Our target is a BolA protein from a yeast of the Candida/Lodderomyces clade, and our binder is a nanobody of 113 residues. The site is largely helical, with an oily patch around a phenylalanine and a leucine, bordered by charged side chains and loops.

Here is the target: MFRRCIKSMSTSVSTKGPIETSIANKLTTNFKPTFLEVRNDSHKHAGHHGLRGATNTTESHFFVKMQSEAFNGLNLPSRHRLVYGALDDEFKNHGLHALQMKLKGTNETMN

And here is the starting nanobody: DVQLVESGGGLVQPGGSLRLSCAASESILGFGFMAWYRQGPGEQRELVAVISSSGITDYADSVKGRFTISRDNAKNMVYLLMSNLRPEDTAVYYCNRWPGGPWGQGTQVTVSS

In silico complex, binder last:
């Protein structure tokens, strides 16, 4: 009696994908942060991707918490603009849809 | 460490223009942001402009519409085109691999009638 071949090598949802890796690398390079947290929040939006043509359903929504000397003296709109600028390729070409951000200078408390 | 050398400063009348240059000793293609800072007499160094590797820019409110930052990654150069200069633009201008350094030695810009 042959056992049914069940081949399931699932990568867990905790495995970092290429977009999360690119975000972390680019933010580190561009801002040299003293603190960086990148969290994939895409699972909070999973139920609405019924579209057959969706190309990014697992790495579309991120949260970033970052502290960097780069933000000292910058207002919040400027900080956001610079982060969007650093991740322009991910937004335009890789299906990054939404980014929530908490961005602090080193002269500010990171609560 | 990369070395940055600023040039193009000088004495200019109000309303005049200058183009500052920053030469890097190695490729800036792998750098993220490059920036210009300035420091007036007795003042702290302040950010003037930044530019990303892809050309995204931001400016201090005091220079918006008058200053333009640009970069030439192939030549390892960063530029600051300053137009409609005012006496309050008088400062030593520094090029910087943003954020935090390294810094150049600076170039003096003096706007005086």
């Amino acid at each position: 009696m042959f056992r049914r071949c069940i081949k399931s090598m699932s990568t867990s949802v905790s495995t970092k994908g290429p977009i999360e890796t690119s975000i972390a690398n680019k933010l580190t390079t561009n801002f040299k942060p003293t603190f960086l947290e990148v969290r994939n929040d895409s699972h909070k939006h999973a139920g609405h991707h019924g579209l057959r043509g969706a190309t990014n359903t697992t790495e579309s929504h991120f949260f970033v918490k970052m502290q960097s000397e780069a933000f000292n003296g910058l207002n919040l709109p400027s900080r956001h603009r610079l982060v969007y600028g650093a991740l322009d390729d991910e937004f335009k070409n890789h299906g990054l849809h939404a980014l929530q951000m908490k961005l602090k200078g080193t002269n500010e408390t990171m609560n | 460490d990369v070395q940055l050398v600023e040039s193009g400063g000088g004495l200019v009348q109000p309303g005049g223009s200058l183009r500052l240059s920053c030469a890097a000793s190695e490729s800036i293609l792998g750098f993220g942001f490059m920036a210009w800072y300035r420091q007036g007499p007795g003042e702290q160094r302040e950010l003037v402009a930044v530019i990303s590797s892809s050309g995204i820019t931001d400016y201090a409110d005091s220079v918006k519409g008058r200053f333009t930052i640009s970069r030439d990654n192939a030549k390892n150069m960063v530029y600051l085109l300053m137009s409609n200069l005012r006496p309050e633009d008088t400062a030593v201008y520094y090029c910087n691999r943003w954020p935090g350094g390294p810094w150049g030695q600076g170039t003096q810009v003096t706007v005086s009638s």

Residues are numbered sequentially along each chain, without an antibody numbering scheme. Every structure and binding effect we discuss is computed, and however believable, none has been measured.

## Step 1: G32S

We begin in the binder's CDR1 with G32S, where the glycine only grazes the target's N30. The variant is predicted to bind more weakly than the start. The calculation cannot place it reliably, so the cause stays open.

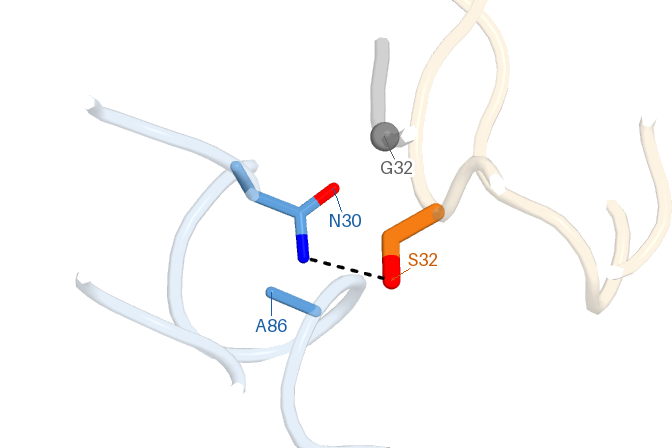
G32S near the target's N30 and A86, with the old residue gray, the new one orange and target residues blue. In every panel, a dashed line is a polar contact in that particular model; the text counts only contacts that most of the models share.

## Step 2: G32P and I56L

Next, G32P is paired with I56L in CDR2, where the isoleucine rests against the target's G85. The result is a predicted loss. With no dependable pose, we cannot blame either edit individually.

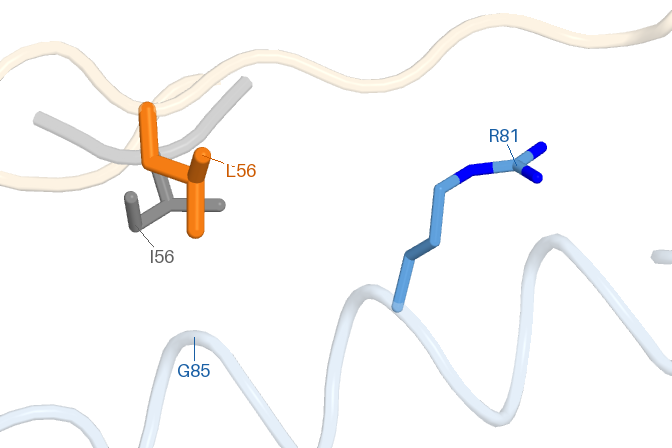
I56L beside the target's R81 and G85.

## Step 3: G101K

G101K adds a positive charge in CDR3, at a glycine with no lasting target contact. The calculation disfavors it and finds no convincing pose. Perhaps the loop needs glycine's flexibility here.

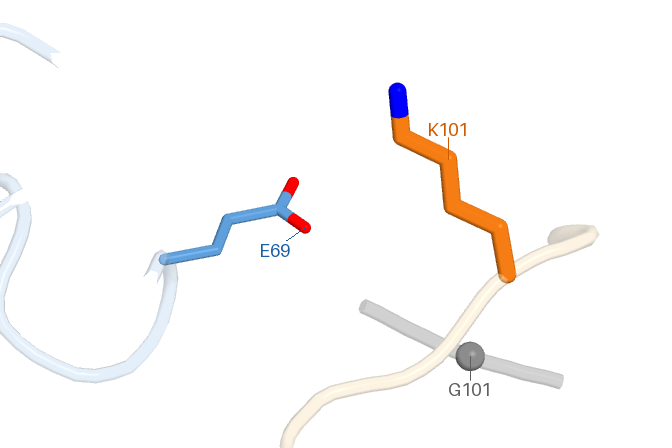
G101K laid onto the earlier pose, with the target's E69.

## Step 4: G32S and G100S

Now G32S comes with G100S; the two glycines brush the target's N30 and E69, respectively. The pair is predicted to weaken binding, and its placement is uncertain. G32S already loses alone, so we learn little about G100S.

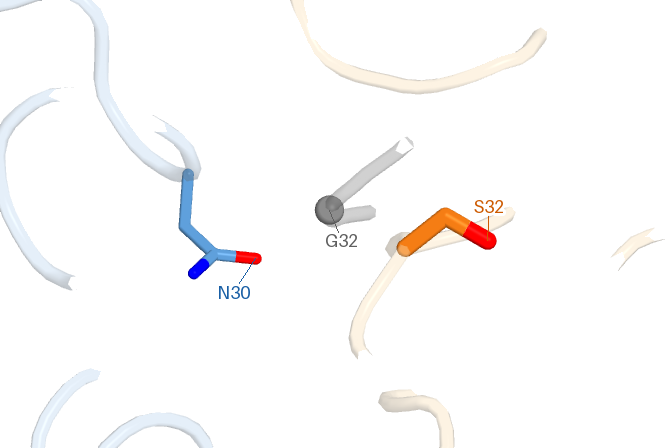
G32S next to the target's N30.

## Step 5: T57D and W98L

T57D changes a residue just reaching the target's R81, while W98L shrinks a tryptophan lying across its F31, A70, L74 and L82. Together they give a predicted loss. No reliable pose emerges to tell us how each contributes.

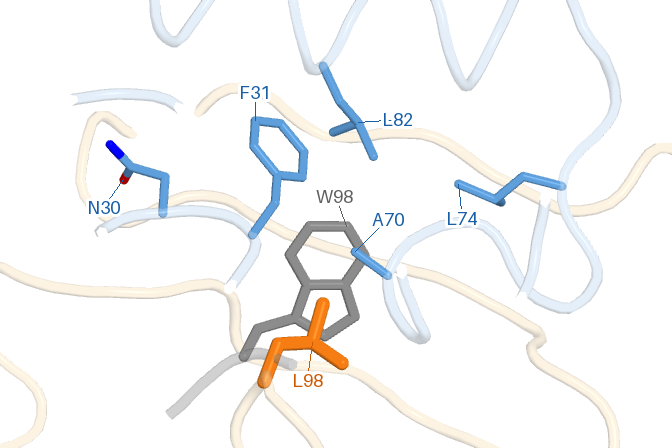
W98L with the target's N30, F31, A70, L74 and L82.

## Step 6: G30P

G30P stiffens CDR1 at a glycine that skims the target's T29. Predicted binding is essentially unchanged, and we keep the starting design. Proline makes the same faint contact, suggesting a tolerant, peripheral position. Elsewhere, the binder's I56 reaches the target's D88, and its P99 leaves the target's F31.

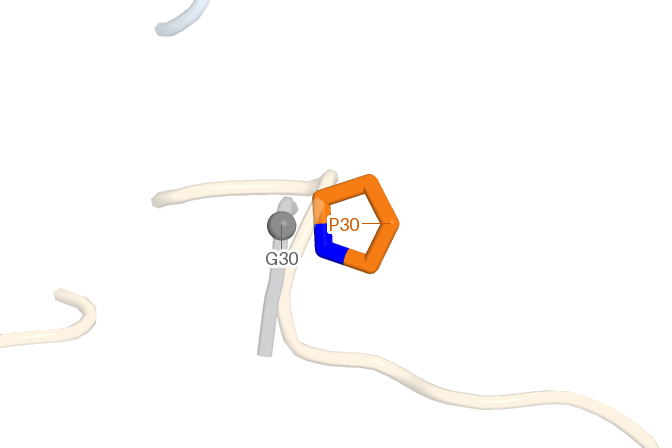
G30P, with no target residue close enough to draw.

## Step 7: F33L and I56D

F33L replaces a ring nestled among the target's N30, F31, L82 and A86, and I56D puts a charge where isoleucine meets its G85. This combination is disfavored by the calculation. Both edits reduce nonpolar surface, which may matter, but we have no trustworthy pose to check.

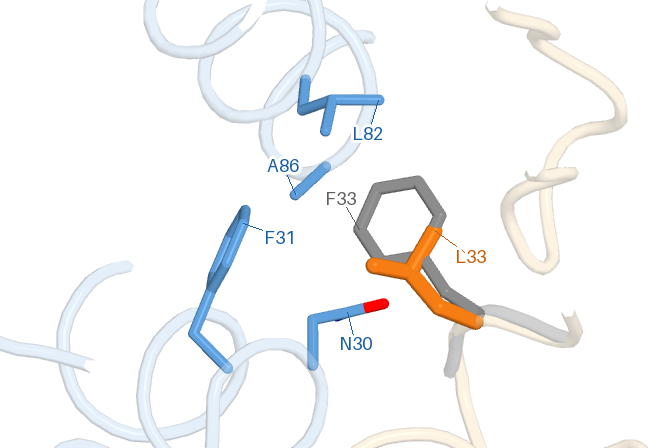
F33L laid onto the earlier pose, among the target's N30, F31, L82 and A86.

## Step 8: F33Y

F33Y adds a hydroxyl to that same ring between the target's N30, F31, L82 and A86. It is predicted to bind far more tightly and becomes the best design so far.

The tyrosine still lies against N30, L82 and A86, though no longer F31. It hydrogen-bonds to the backbone of L82 and A86, and its own backbone bonds to N30. The likely advantage is a ring that covers oily surface while anchoring to the helix. This comes despite the binder's L47 leaving the target's L74, and its D58 losing a hydrogen bond to the target's S78.

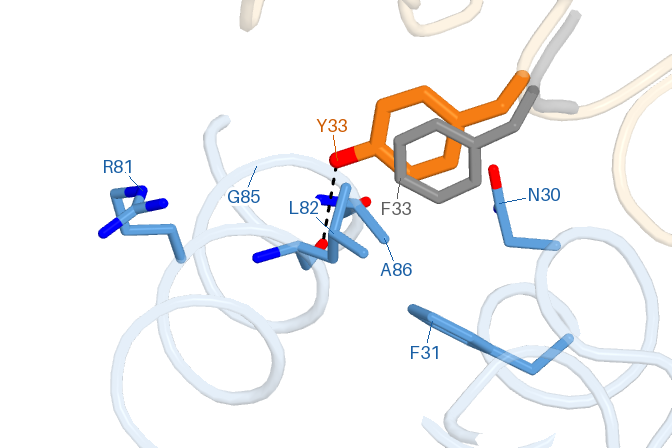
F33Y with the target's N30, F31, R81, L82, G85 and A86.

## Step 9: D58E and P99G

Building on F33Y, D58E lengthens an acid that forms a salt bridge with the target's R81. P99G removes a proline ring sitting against the target's F31, K32 and A70. We get a large predicted loss and no credible pose. Glycine may loosen CDR3, but this step cannot separate the edits.

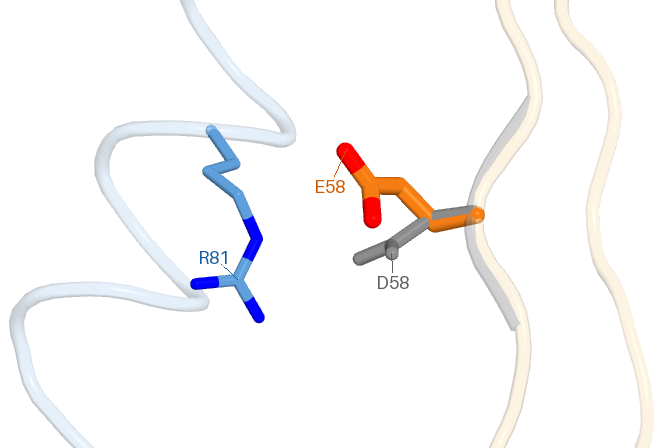
D58E laid onto the earlier pose, beside the target's R81.

## Step 10: G32L and P99G

Here G32L enlarges the glycine near the target's T29 and N30, while P99G again removes the ring against its F31, K32 and A70. Binding is predicted to be much weaker. The pose is unresolved, and suspicion falls on P99G, shared with the previous step.

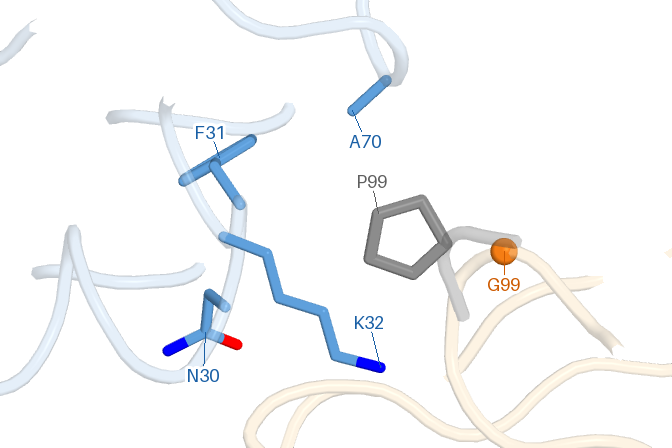
P99G laid onto the earlier pose, with the target's N30, F31, K32 and A70.

## Step 11: Y33R and D58H

Y33R replaces the tyrosine bonded to the target's N30, L82 and A86, and D58H replaces the acid paired with its R81. The calculation sees about the same binding, so the F33Y design stays.

The nanobody now adopts a different pose. Its arginine hydrogen-bonds to the backbone of the target's G85, and its histidine finds no steady partner. These sparse contacts do not explain the tie.

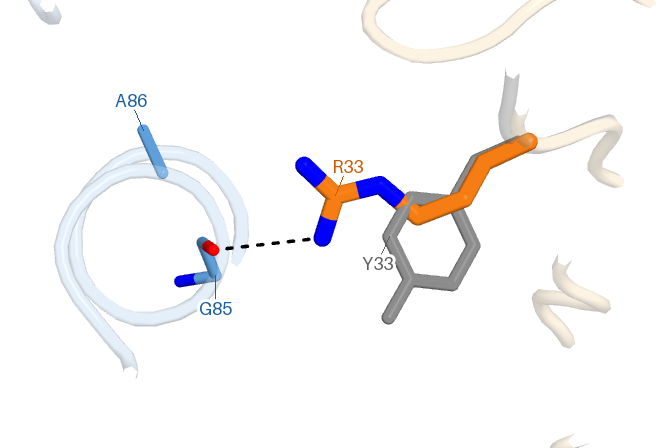
Y33R near the target's G85 and A86, with the old binder laid onto the new pose.

## Step 12: G32L and D58E

Now we combine G32L, at the glycine grazing the target's T29 and N30, with D58E, at the salt bridge to its R81. This is predicted to strengthen binding, and both edits join the best design so far.

The pose shifts, and the new leucine meets the target's A86. The glutamate keeps the salt bridge, hydrogen-bonds to S78 and lies along S78, R81 and L82. The binder's L47 regains the target's L74, while its Y33 lets go of the target's N30. Longer reach and added nonpolar contact could both help, but neither edit is tested alone.

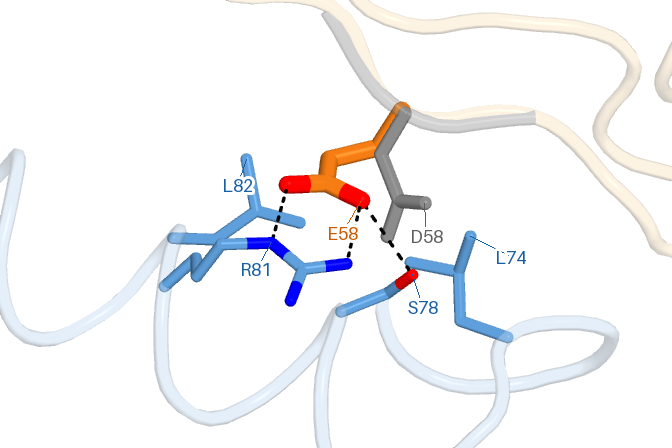
D58E with the target's L74, S78, R81 and L82, the old binder laid onto the new pose.

## Step 13: L32I and V50N

L32I moves the branch point of the side chain touching the target's A86. V50N makes a polar residue of a valine at the edge of its L82. The calculation strongly disfavors the pair and settles on no clear pose. Altered shape or an amide beside oily surface could be responsible.

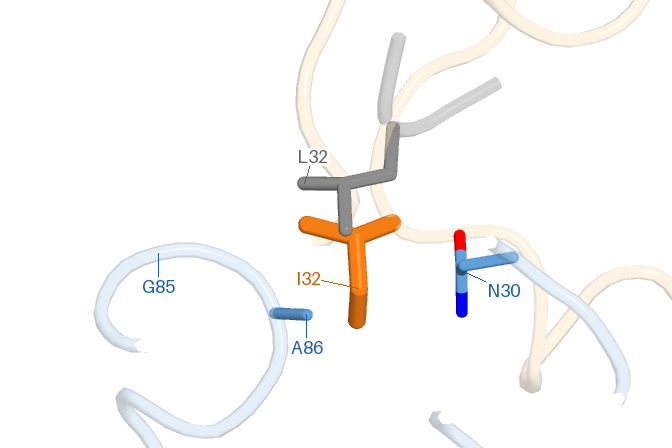
L32I near the target's N30, G85 and A86.

## Step 14: P99G

This time P99G comes alone, at a proline now contacting the target's N30, F31, K32 and A70. The predicted loss is large. Glycine holds no steady contact, suggesting that with W98 beside it, the loop depends on proline's packing or stiffness.

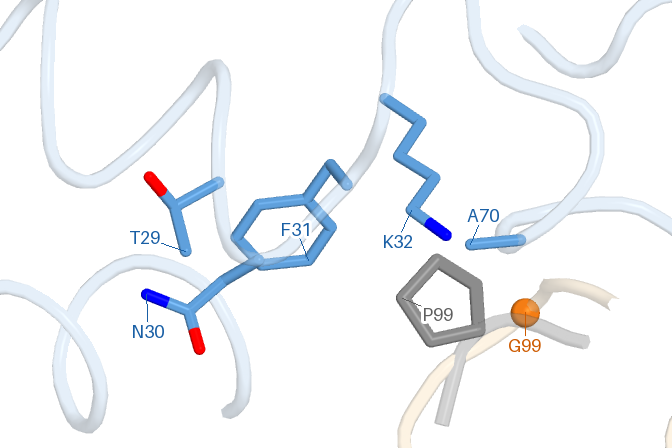
P99G with the target's T29, N30, F31, K32 and A70.

## Step 15: W98L and P99G

We pair P99G, at that same proline, with W98L, where tryptophan covers the target's F31, A70 and L82. The variant is predicted to bind more tightly than the step 12 design and replaces it as the best design so far.

Leucine retains F31 and A70, and glycine lightly touches the proline's former partners. The new contacts come from the binder's framework: Y37 meets the target's E69, R45 forms a salt bridge with E69, and L47 makes a backbone-to-backbone hydrogen bond with N72. A smaller, more flexible CDR3 plausibly lets the framework approach. Notice that the predicted effect of P99G depends on its neighbor.

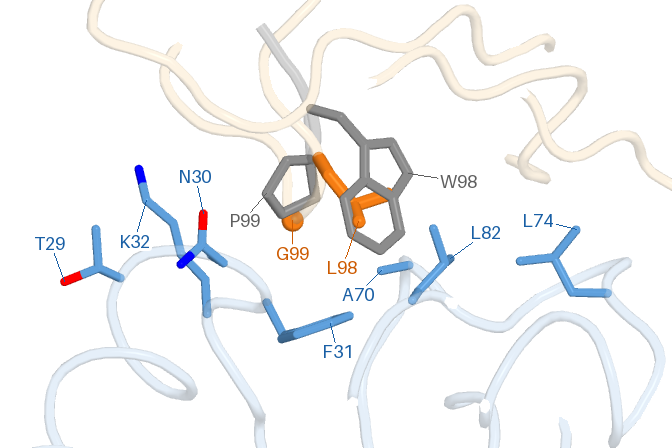
W98L and P99G with the target's T29, N30, F31, K32, A70, L74 and L82.

## Step 16: L98V

L98V shortens the side chain resting on the target's F31 and A70. It is predicted to weaken binding, so leucine stays. Valine keeps both contacts, and the binder's R97 gains a hydrogen bond to the backbone of the target's T29, but its Y37 loses the target's E69. The shorter branch may seat the framework less well.

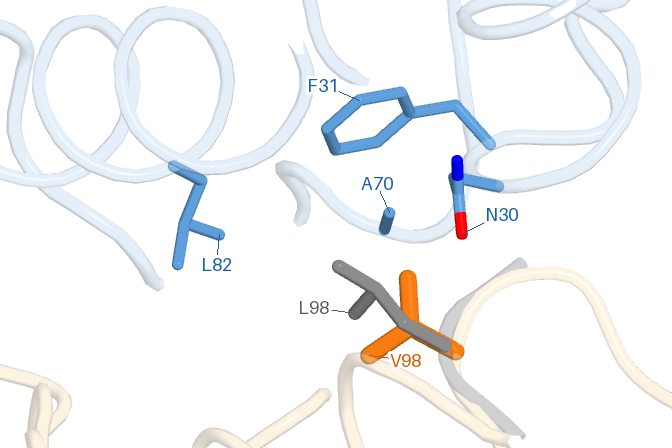
L98V with the target's N30, F31, A70 and L82.

## What this target wants

The best design overall comes from step 15 and carries G32L, F33Y, D58E, W98L and P99G. It is predicted to bind far more tightly than the start, with a confidently modelled interface.

Here is its sequence: DVQLVESGGGLVQPGGSLRLSCAASESILGFLYMAWYRQGPGEQRELVAVISSSGITEYADSVKGRFTISRDNAKNMVYLLMSNLRPEDTAVYYCNRLGGGPWGQGTQVTVSS

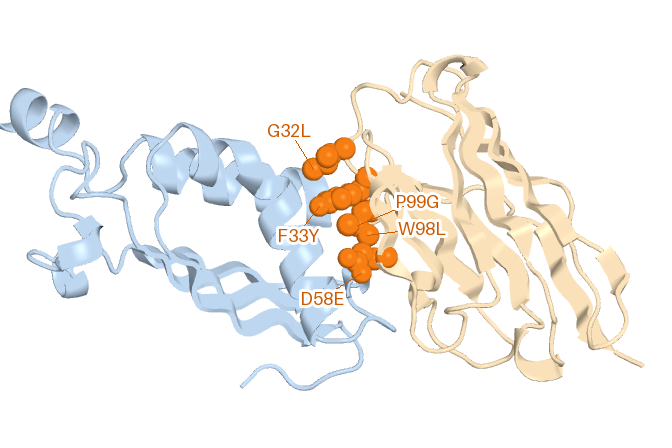
The final complex, with the target pale blue, the binder pale orange and side chains that differ from the start as orange spheres.

The predictions favor nonpolar cover for the target's oily patch: the binder's L32 on A86, V50 on L82, L47 on L74, and L98 on F31 and A70. The clearest single preference is tyrosine over phenylalanine at binder position 33, where it both covers the target's L82 and bonds to its backbone.

Around the rim, they favor complementary polar groups. The binder's E58 reaches the target's R81 and S78, its R45 pairs with E69, its D61 bonds to N75, and its G100 backbone bonds to K32. The binder's R97 remains near the like-charged target K32, an untested possible liability.

In the designs tried, the predictions argue against serine at binder position 32, lysine at 101, valine at 98, and glycine at 99 while tryptophan remains at 98. Polar replacements at 50 and 56 are also suspect, though tested only in pairs. Above all, they favor choosing positions 98 and 99 together, with leucine and glycine the preferred combination.